# Shaping a minibinder against a VOC domain-containing protein

A phenylalanine on one of the target's strands was the landmark of this site. Around it lay a tryptophan, loops rich in glycine and proline, and helices bearing glutamates. The target was a VOC domain-containing protein from Alphaproteobacteria, and the binder was a helical miniprotein of 76 residues. All structures and outcomes here came from computational predictions assessed at the interface, not from measurements.

Target sequence: MPKFINHVDHVAYLSSWENLDANIAHLEAVTGATLDRNEKPEQGAVICVDWSAGLEVVAPLPGGSPEGAALRARLESHGEGVVAVIYGVEDLEAHKAKLEAKGYEIGPLMGGERGEPWTNILLRERFGPPIMGTWTVFSEIDYDEGLIRYVDVKEMARAE

Starting binder: SLFFLLLMFEDLMRKNDPRDPETIKKAVEIEKAFAEKYPDEIPSDEDVESIVRFVVANFGLDVDPEEVIKRLLKLR

A model of the two together, with the target as the first chain:
């Protein structure tokens, strides 16, 4: 069968607010990543990311705002840990159509033409079916040239 | 963004009976509060339909998604 995804792009961890500093420090010490923090009160969360390392940590902001309720509920039910895997795809709409032909329901388009304008990254994303208790996201990711390159390992081996 | 709206709808419908008119009112209230903060990110009818179908199918809710959609579209 042809491959549906290009690669695993990044993993998102869910952390409590109380443990966030310690969790980030441990993650950075073990991996060498440097996660940039972005507080998003409108989403009730702080989002910490190192795009080149493929690592994201999200935590609900303190104070119990309605915007953070889903993340807090997830913490209560499942604790801290990997909450989502984001898969890179070349053509999000074609990927959605392939899954729908198999009977899956795919979520609405998120991001797209007005994704956040930081450093030329444009994300177009849809939720896919959860896998083994984790959230699934399919994403057309538009990194700067040289940050991520899709590679066909079998083609590389043949070129020798 | 619709990512967080989807998660809020999932949490609401998992914790509350989606057949209950009060649950539908809460969903509309959540959407309206979101739209007031982000007037350029108001979900379309198609977005609402997609969110509900996705949540019901993928989180195992025992409800007809078309009935939930009909009530939401009427009130929003």
């Amino acid at each position: 069968m042809p491959k549906f995804i290009n690669h695993v792009d990044h993993v998102a961890y869910l952390s409590s607010w109380e443990n966030l500093d310690a969790n980030i420090a441990h993650l950075e010490a073990v991996t060498g990543a440097t996660l940039d923090r972005n507080e998003k009160p409108e989403q009730g969360a702080v989002i910490c990311v190192d795009w080149s390392a493929g690592l994201e940590v999200v935590a609900p902001l303190p104070g119990g705002s309605p915007e953070g309720a889903a993340l807090r509920a997830r913490l209560e039910s499942h604790g801290e840990g990997v909450v989502a895997v984001i898969y890179g795809v070349e053509d999000l709409e074609a990927h959605k159509a392939k899954l729908e032909a198999k009977g899956y329901e795919i979520g609405p388009l998120m991001g797209g033409e007005r994704g956040e304008p930081w450093t030329n990254i444009l994300l177009r994303e849809r939720f896919g079916p959860p896998i083994m208790g984790t959230w699934t996201v399919f994403s057309e990711i538009d990194y700067d040239e040289g940050l991520i390159r899709y590679v066909d390992v079998k083609e590389m081996a043949r070129a020798e | 963004s619709l990512f967080f709206l989807l998660l809020m709808f999932e949490d609401l419908m998992r914790k509350n009976d989606p057949r209950d008119p009060e649950t539908i009112k809460k969903a509309v209230e959540i959407e309206k509060a979101f739209a007031e903060k982000y007037p350029d990110e108001i979900p379309s009818d198609e977005d609402v339909e997609s969110i509900v179908r996705f949540v019901v199918a993928n989180f195992g809710l025992d409800v007809d998604p078309e009935e939930v959609i009909k009530r939401l579209l009427k009130l929003r």

Mutations always refer to the binder. Each design was built on and compared with the reference, meaning the best design so far, initially the starting binder.

## 1. p.Phe54Leu + p.Phe59Tyr

According to the prediction, p.Phe54Leu + p.Phe59Tyr made the binder worse at holding the target. On binder helix 3, Phe54 had rested against target Ile106, Gly107, Phe127 and Gly128, and Phe59 against target Pro130 and Trp135. The mutant could not be placed reliably. Leucine may have fitted poorly, since glycines expose flat backbone that suits a ring.

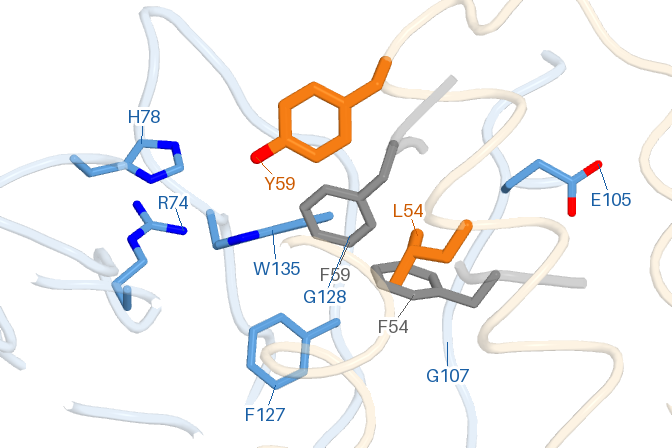
p.Phe54Leu + p.Phe59Tyr, with old side chains gray, new ones orange, and target residues, including Gly107, Phe127 and Trp135, blue. The close-ups each come from a single predicted structure, whose polar contacts are dashed; some don't hold up in repeat predictions, and the text doesn't count them.

## 2. p.Phe3Leu + p.Phe4Thr + p.Asn58Asp

My read on p.Phe3Leu + p.Phe4Thr + p.Asn58Asp was probably no real difference in predicted affinity. On binder helix 1, Leu3 still met target Met110 and Phe127, while Thr4 added a hydrogen bond to the backbone of target Glu42. Binder Asp58 lost asparagine's bond to the backbone of target Glu105. Gains and losses may have cancelled, and the reference stayed.

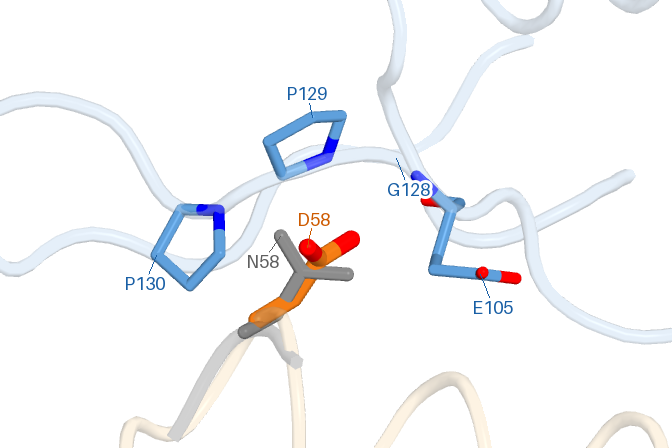
p.Asn58Asp with target Glu105, Pro129 and Pro130.

## 3. p.Phe54Met + p.Ala57Ser

Due to p.Phe54Met + p.Ala57Ser, the modelled interaction was undermined. No dependable bound arrangement emerged. Binder Ala57 had touched target Glu105, and serine made that spot more polar. Flexible methionine perhaps covered the target's glycines less well than a rigid ring, though the two effects were not separated.

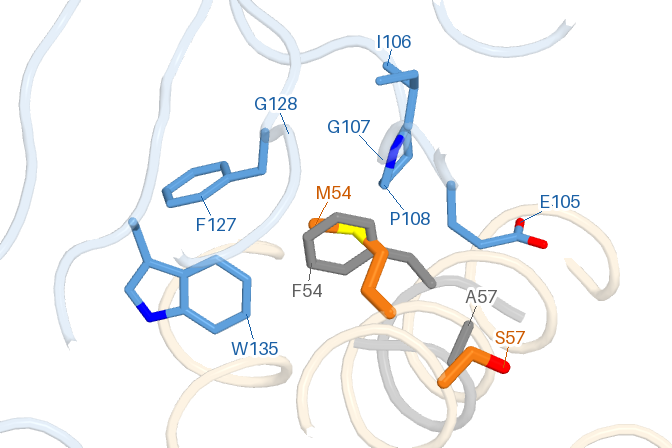
p.Phe54Met + p.Ala57Ser with target Glu105, Gly107 and Phe127.

## 4. p.Phe3Met + p.Met8Gln + p.Arg53Gln

In the model, p.Phe3Met + p.Met8Gln + p.Arg53Gln appeared to impair binding. Binder Phe3 had lain against target Met110 and Phe127. Binder Met8 had only grazed target Pro66, Glu67 and Ala70, as binder Arg53 had target Glu105. With the mutant's placement uncertain, the contacts could not identify a cause.

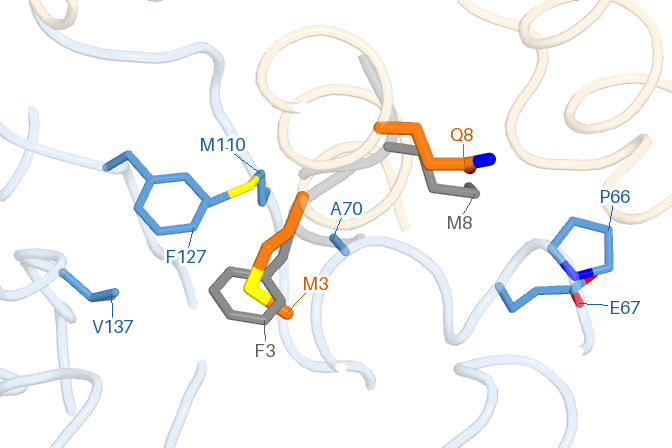
p.Phe3Met + p.Met8Gln with target Pro66, Ala70, Met110 and Phe127.

## 5. p.Phe4Val + p.Phe54Gln

With p.Phe4Val + p.Phe54Gln, the binder was predicted to hold the target less firmly. It found no convincing docked position. Binder Phe4 had leaned on target Gln43, but the likelier problem was at 54, where a polar amide replaced the ring facing target Ile106 and Phe127.

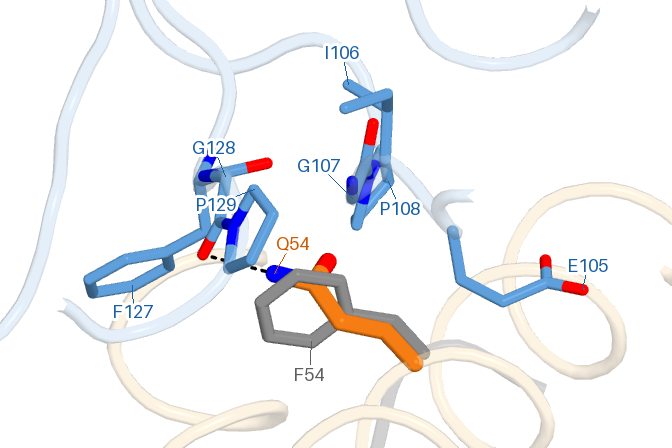
p.Phe54Gln with target Ile106, Gly107, Phe127 and Gly128.

## 6. p.Phe3Leu + p.Asp40Gln

By the prediction, p.Phe3Leu + p.Asp40Gln made the binder better at holding the target, and this design became the reference. Binder Leu3 kept target Phe127 but left Met110, and loop residue 40 gave up its salt bridge to target Arg114. Binder Phe4 shifted from target Gln43 to Pro66 and Glu67, and binder Phe34 reached target Glu42.

Meanwhile, binder Leu7 and Phe59 lost touch with target Phe127 and Trp135, respectively. The binder may have settled differently, but these mixed changes did not clearly explain the gain.

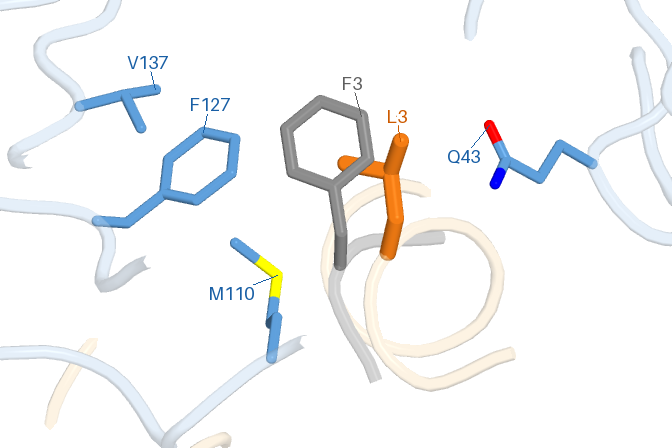
p.Phe3Leu with target Met110 and Phe127.

## 7. p.Met8Gln + p.Ala35Val

I read p.Met8Gln + p.Ala35Val as probably a large loss in computed affinity. Binder Met8 had contacted target Ala69, whereas Ala35, on binder helix 2, had no lasting target partner. The new complex was too uncertain to interpret. Gln8 had now featured in two losses, though never alone, and β-branched valine might also have strained its helix.

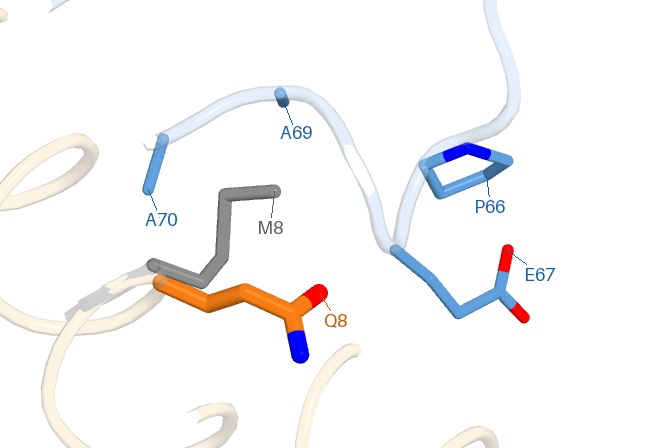
p.Met8Gln with target Pro66, Ala69 and Ala70.

## 8. p.Glu10Met + p.Phe54Tyr

Owing to p.Glu10Met + p.Phe54Tyr, the predicted interaction was greatly reinforced, and both mutations were carried forward. On binder helix 1, Glu10 had made no consistent contact, but methionine reached target Trp135, giving the indole a pliable nonpolar partner. Binder Tyr54 kept the ring against target Ile106, Gly107, Phe127 and Gly128 and added a hydrogen bond to the Gly128 backbone.

Elsewhere, binder Tyr38 gained a hydrogen bond to target Glu67, while binder Leu6 left target Pro108. Both mutations plausibly helped, but their shares were unknown.

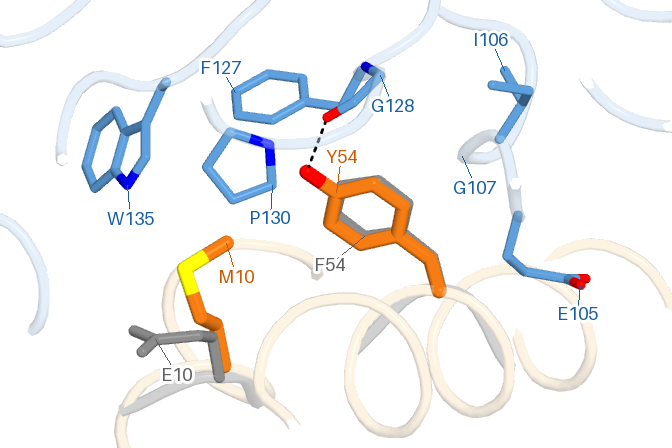
p.Glu10Met + p.Phe54Tyr with target Phe127, Gly128 and Trp135.

## 9. p.Leu2Ile + p.Leu6Ala

The pair p.Leu2Ile + p.Leu6Ala appeared to weaken modelled binding. Both helix 1 positions kept their partners: target Pro108 and Met110 for residue 2, and target Phe127 for residue 6. Alanine probably offered less nonpolar surface despite staying in contact. The bond from binder Tyr38 to target Glu67 also disappeared.

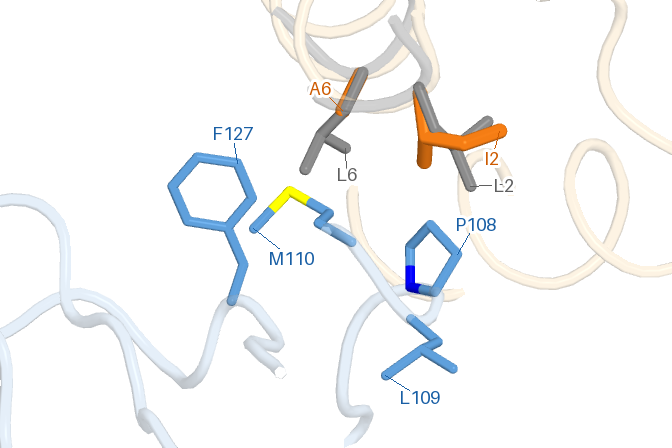
p.Leu2Ile + p.Leu6Ala with target Pro108, Met110 and Phe127.

## 10. p.Glu41Arg + p.Arg53His

With p.Glu41Arg + p.Arg53His, the binder was expected to hold the target far less firmly. Binder loop residue Glu41 had sat near the like charge of target Glu42, and arginine instead formed a salt bridge with target Glu113. However, binder His53 scarcely reached target Glu105, where arginine had packed, and binder Tyr38 lost its hydrogen bonds to target Glu67 and the Pro41 backbone. These losses apparently outweighed an attractive new charge pair.

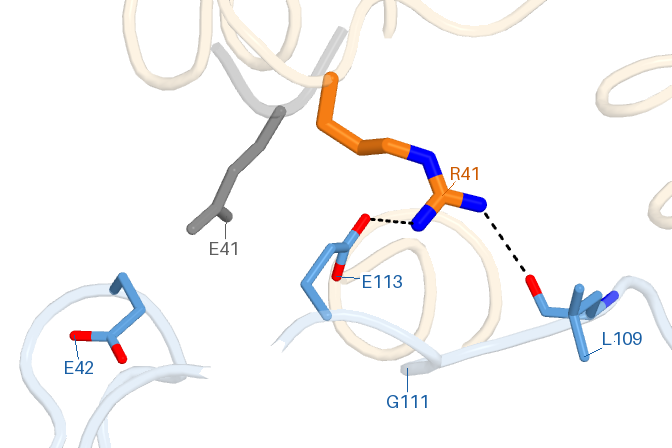
p.Glu41Arg with target Glu42 and Glu113.

## 11. p.Phe4Asn + p.Ser50Tyr

According to the prediction, p.Phe4Asn + p.Ser50Tyr left the binder much worse at holding the target. Binder residue 4 traded packing against target Pro66 and Glu67 for contact with Gln43 and a bond to the Glu42 backbone. On binder helix 3, Tyr50 kept target Pro108, reached Gly107 and hydrogen-bonded to Lys96. Binder Tyr38 lost its bond to target Pro41, but the contacts hardly explained so large a decline.

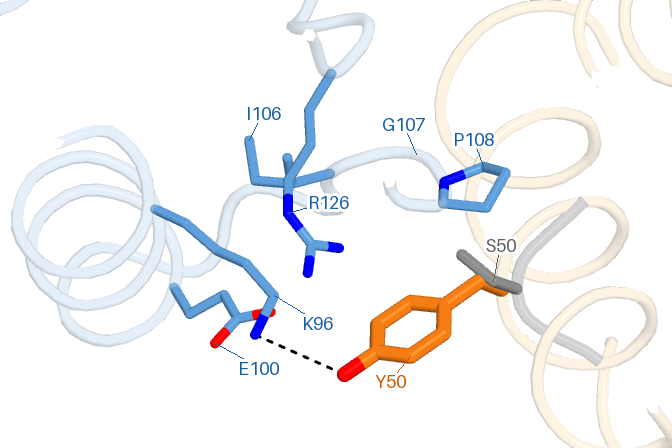
p.Ser50Tyr with target Lys96, Gly107 and Pro108.

## 12. p.Phe34Lys + p.Tyr38Lys + p.Asn58Tyr

My reading of p.Phe34Lys + p.Tyr38Lys + p.Asn58Tyr was probably a steep fall in predicted affinity. No trustworthy complex resulted. Binder Phe34 had only brushed target Glu42, but binder Tyr38 had bonded to target Pro41 and Glu67, and binder Asn58 to the backbone of target Glu105. Lysines might seem suited to nearby glutamates, yet charge presumably could not replace the combined packing and hydrogen bonding.

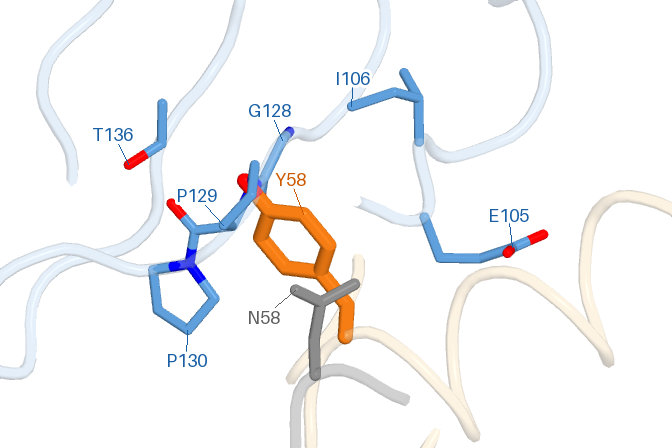
p.Asn58Tyr laid onto the reference pose, with target Glu105, Pro129 and Pro130.

## 13. p.Leu3Lys + p.Lys37Glu

Due to p.Leu3Lys + p.Lys37Glu, the computed interaction was severely undermined. Binder Lys3 retained target Met110 and Phe127 but brought a charge to that nonpolar patch. On binder helix 2, Glu37 turned a salt bridge with target Glu67 into a meeting of like charges, and binder Tyr38 lost its bond to the same glutamate. Either mutation could have been costly.

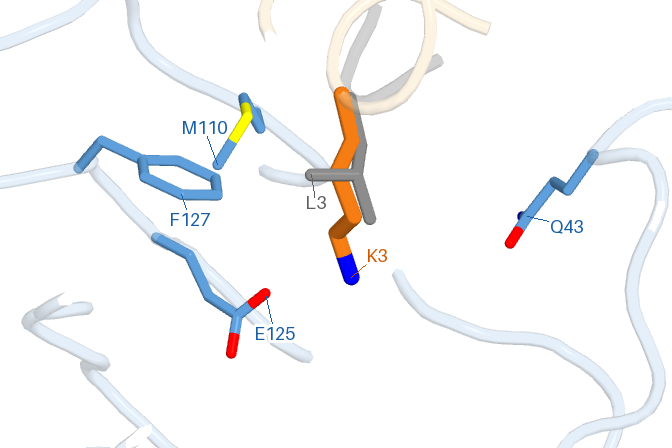
p.Leu3Lys with target Met110, Glu125 and Phe127.

## 14. p.Phe4Met + p.Arg53Leu + p.Tyr54Arg

Together, p.Phe4Met + p.Arg53Leu + p.Tyr54Arg appeared to impair predicted binding greatly. Binder Phe4 had met target Pro66 and Glu67, and binder Arg53 target Glu105, but the mutant's contacts could not be established. Arginine at 54 was a reasonable suspect, because it removed the ring lying against target Phe127 and Gly128.

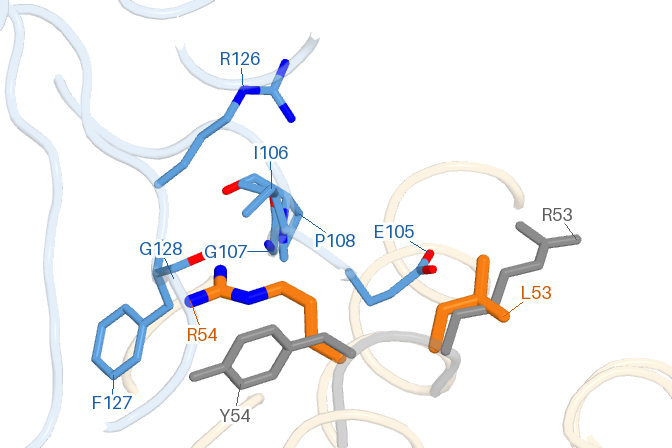
p.Arg53Leu + p.Tyr54Arg laid onto the reference pose, with target Glu105, Phe127 and Gly128.

## 15. p.Phe4Val + p.Phe34Tyr

With p.Phe4Val + p.Phe34Tyr, the modelled binder held the target about as firmly, so neither mutation was kept. Binder Val4 touched target Gln43 and Glu67 in place of Pro66 and Glu67, while binder residue 34 still only skimmed target Glu42. Position 4 seemed not to need a ring. Binder Tyr38 lost its bond to target Pro41, suggesting that this bond was dispensable too.

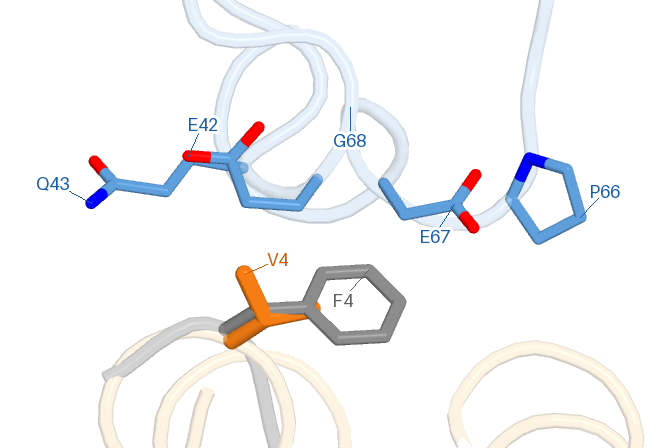
p.Phe4Val with target Gln43, Pro66 and Glu67.

## 16. p.Tyr38Leu + p.Tyr54His

In the prediction, p.Tyr38Leu + p.Tyr54His made the binder far worse at holding the target, and its placement became unreliable. At binder position 38, leucine lacked a hydroxyl to offer target Glu67. At 54, histidine kept a ring, but a smaller, more polar one that perhaps fitted target Ile106 and Phe127 poorly.

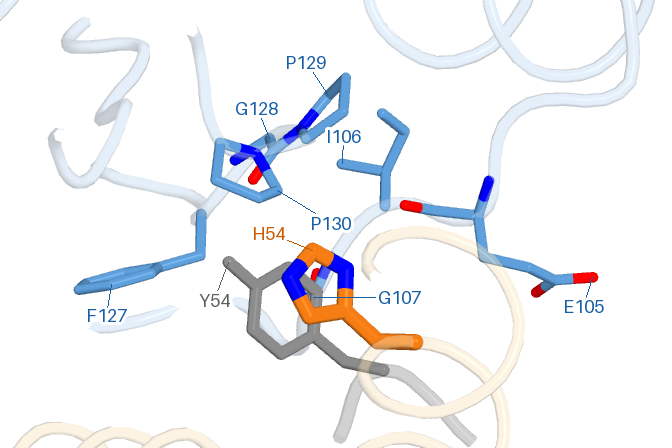
p.Tyr54His with target Ile106, Phe127 and Gly128.

## 17. p.Phe4Pro + p.Met8Ser + p.Asp47Glu

I read p.Phe4Pro + p.Met8Ser + p.Asp47Glu as probably a gain in predicted affinity, and all three entered the reference. Binder Pro4 met target Gln43 and Glu67, leaving Pro66, which binder Phe34 now contacted. Like their predecessors, binder Ser8 only grazed target Pro66 and Ala70, and binder Glu47 target Pro108. Proline is often tolerated in a helix's first turn, and smaller side chains at 4 and 8 may have let helix 2 approach.

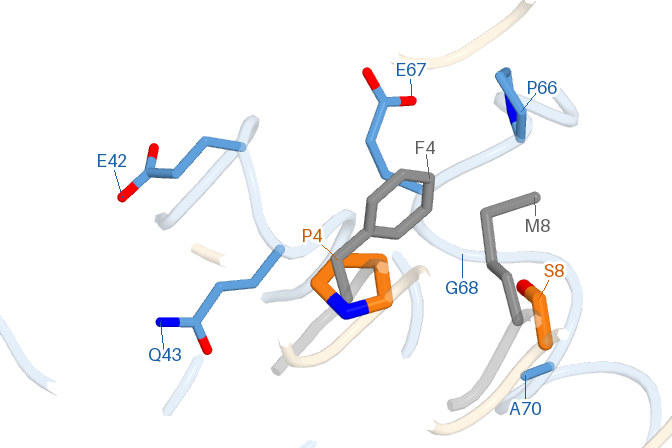
p.Phe4Pro + p.Met8Ser with target Gln43, Pro66, Glu67 and Ala70.

## 18. p.Glu31Asp + p.Phe59Tyr

Through p.Glu31Asp + p.Phe59Tyr, the modelled interaction was reinforced, giving a new reference. Residue 31, on binder helix 2, had no persistent target contact in either form, and binder Tyr59 rested on target Pro130 as phenylalanine had. Binder Pro4 lost target Gln43, and binder Tyr38 its bond to target Pro41, so the contacts left the gain unexplained. Tyr59's acceptance here pointed toward Leu54 as the trouble in design 1, although the backgrounds differed.

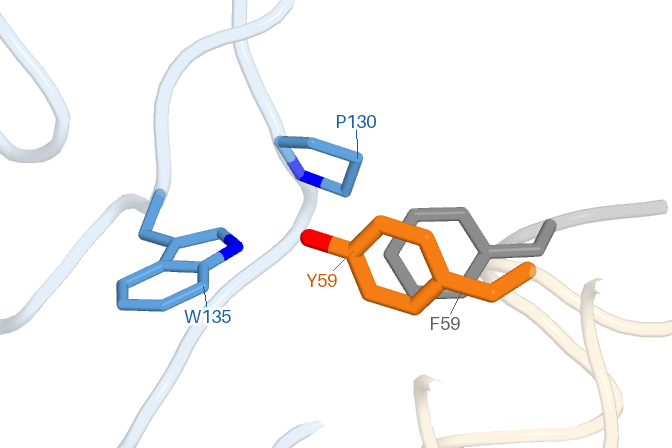
p.Phe59Tyr with target Pro130 and Trp135.

## 19. p.Glu47Pro + p.Tyr54Asp

The combination p.Glu47Pro + p.Tyr54Asp appeared to impair computed binding severely, leaving no credible bound structure. Binder Glu47 had hardly met target Pro108, though proline could have disturbed helix 3. Aspartate at 54 replaced the hydrogen-bonded ring with a short acid, probably ill suited to nonpolar packing beside target Glu105.

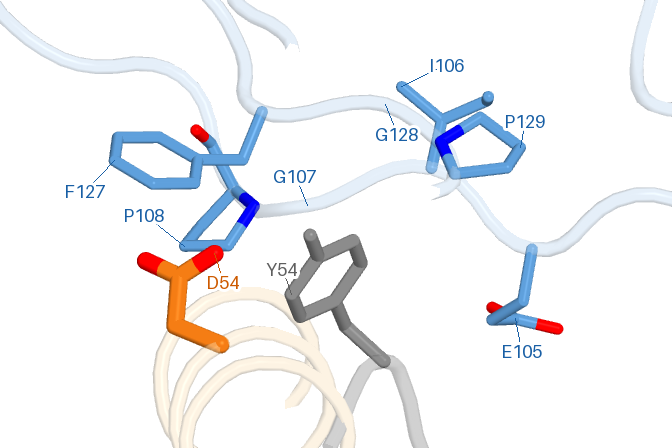
p.Tyr54Asp laid onto the reference pose, with target Glu105, Phe127 and Gly128.

## The resulting binder

Design 18 was the best overall, with a confidently modelled interface and far better predicted binding than the start. It carried p.Phe3Leu + p.Phe4Pro + p.Met8Ser + p.Glu10Met + p.Glu31Asp + p.Asp40Gln + p.Asp47Glu + p.Phe54Tyr + p.Phe59Tyr.

Final binder: SLLPLLLSFMDLMRKNDPRDPETIKKAVEIDKAFAEKYPQEIPSDEEVESIVRYVVANYGLDVDPEEVIKRLLKLR

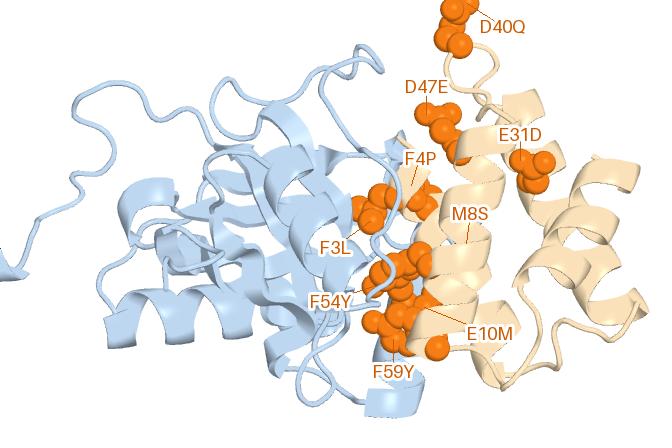
The whole final complex, with the target pale blue, the binder pale orange, and side chains that differ from the start as orange spheres.

## What this target wanted

The predictions favored nonpolar coverage of target Phe127 and its neighbors Pro108, Met110 and Trp135, supplied by binder Leu2, Leu3, Leu6, Leu7 and Met10. On helix 3, they favored a six-membered aromatic ring at 54, especially tyrosine bonded to the backbone of target Gly128. Nearby, binder Asn58 bonded to the backbone of target Glu105, and an aromatic residue at 59 covered target Pro130. Target Glu67 was best served by a positive charge at binder position 37 and a tyrosine at 38. Binder positions 4 and 8 accepted small residues, namely proline and serine.

Since mutations always came in groups, the warnings remained inferences. The predictions disfavored anything tried at binder position 54 other than phenylalanine or tyrosine, along with lysine at 3, alanine at 6, glutamine at 8, an acid at 37 and replacement of Tyr38. They also gave no support to reaching for outlying partners with arginine at 41 or tyrosine at 50.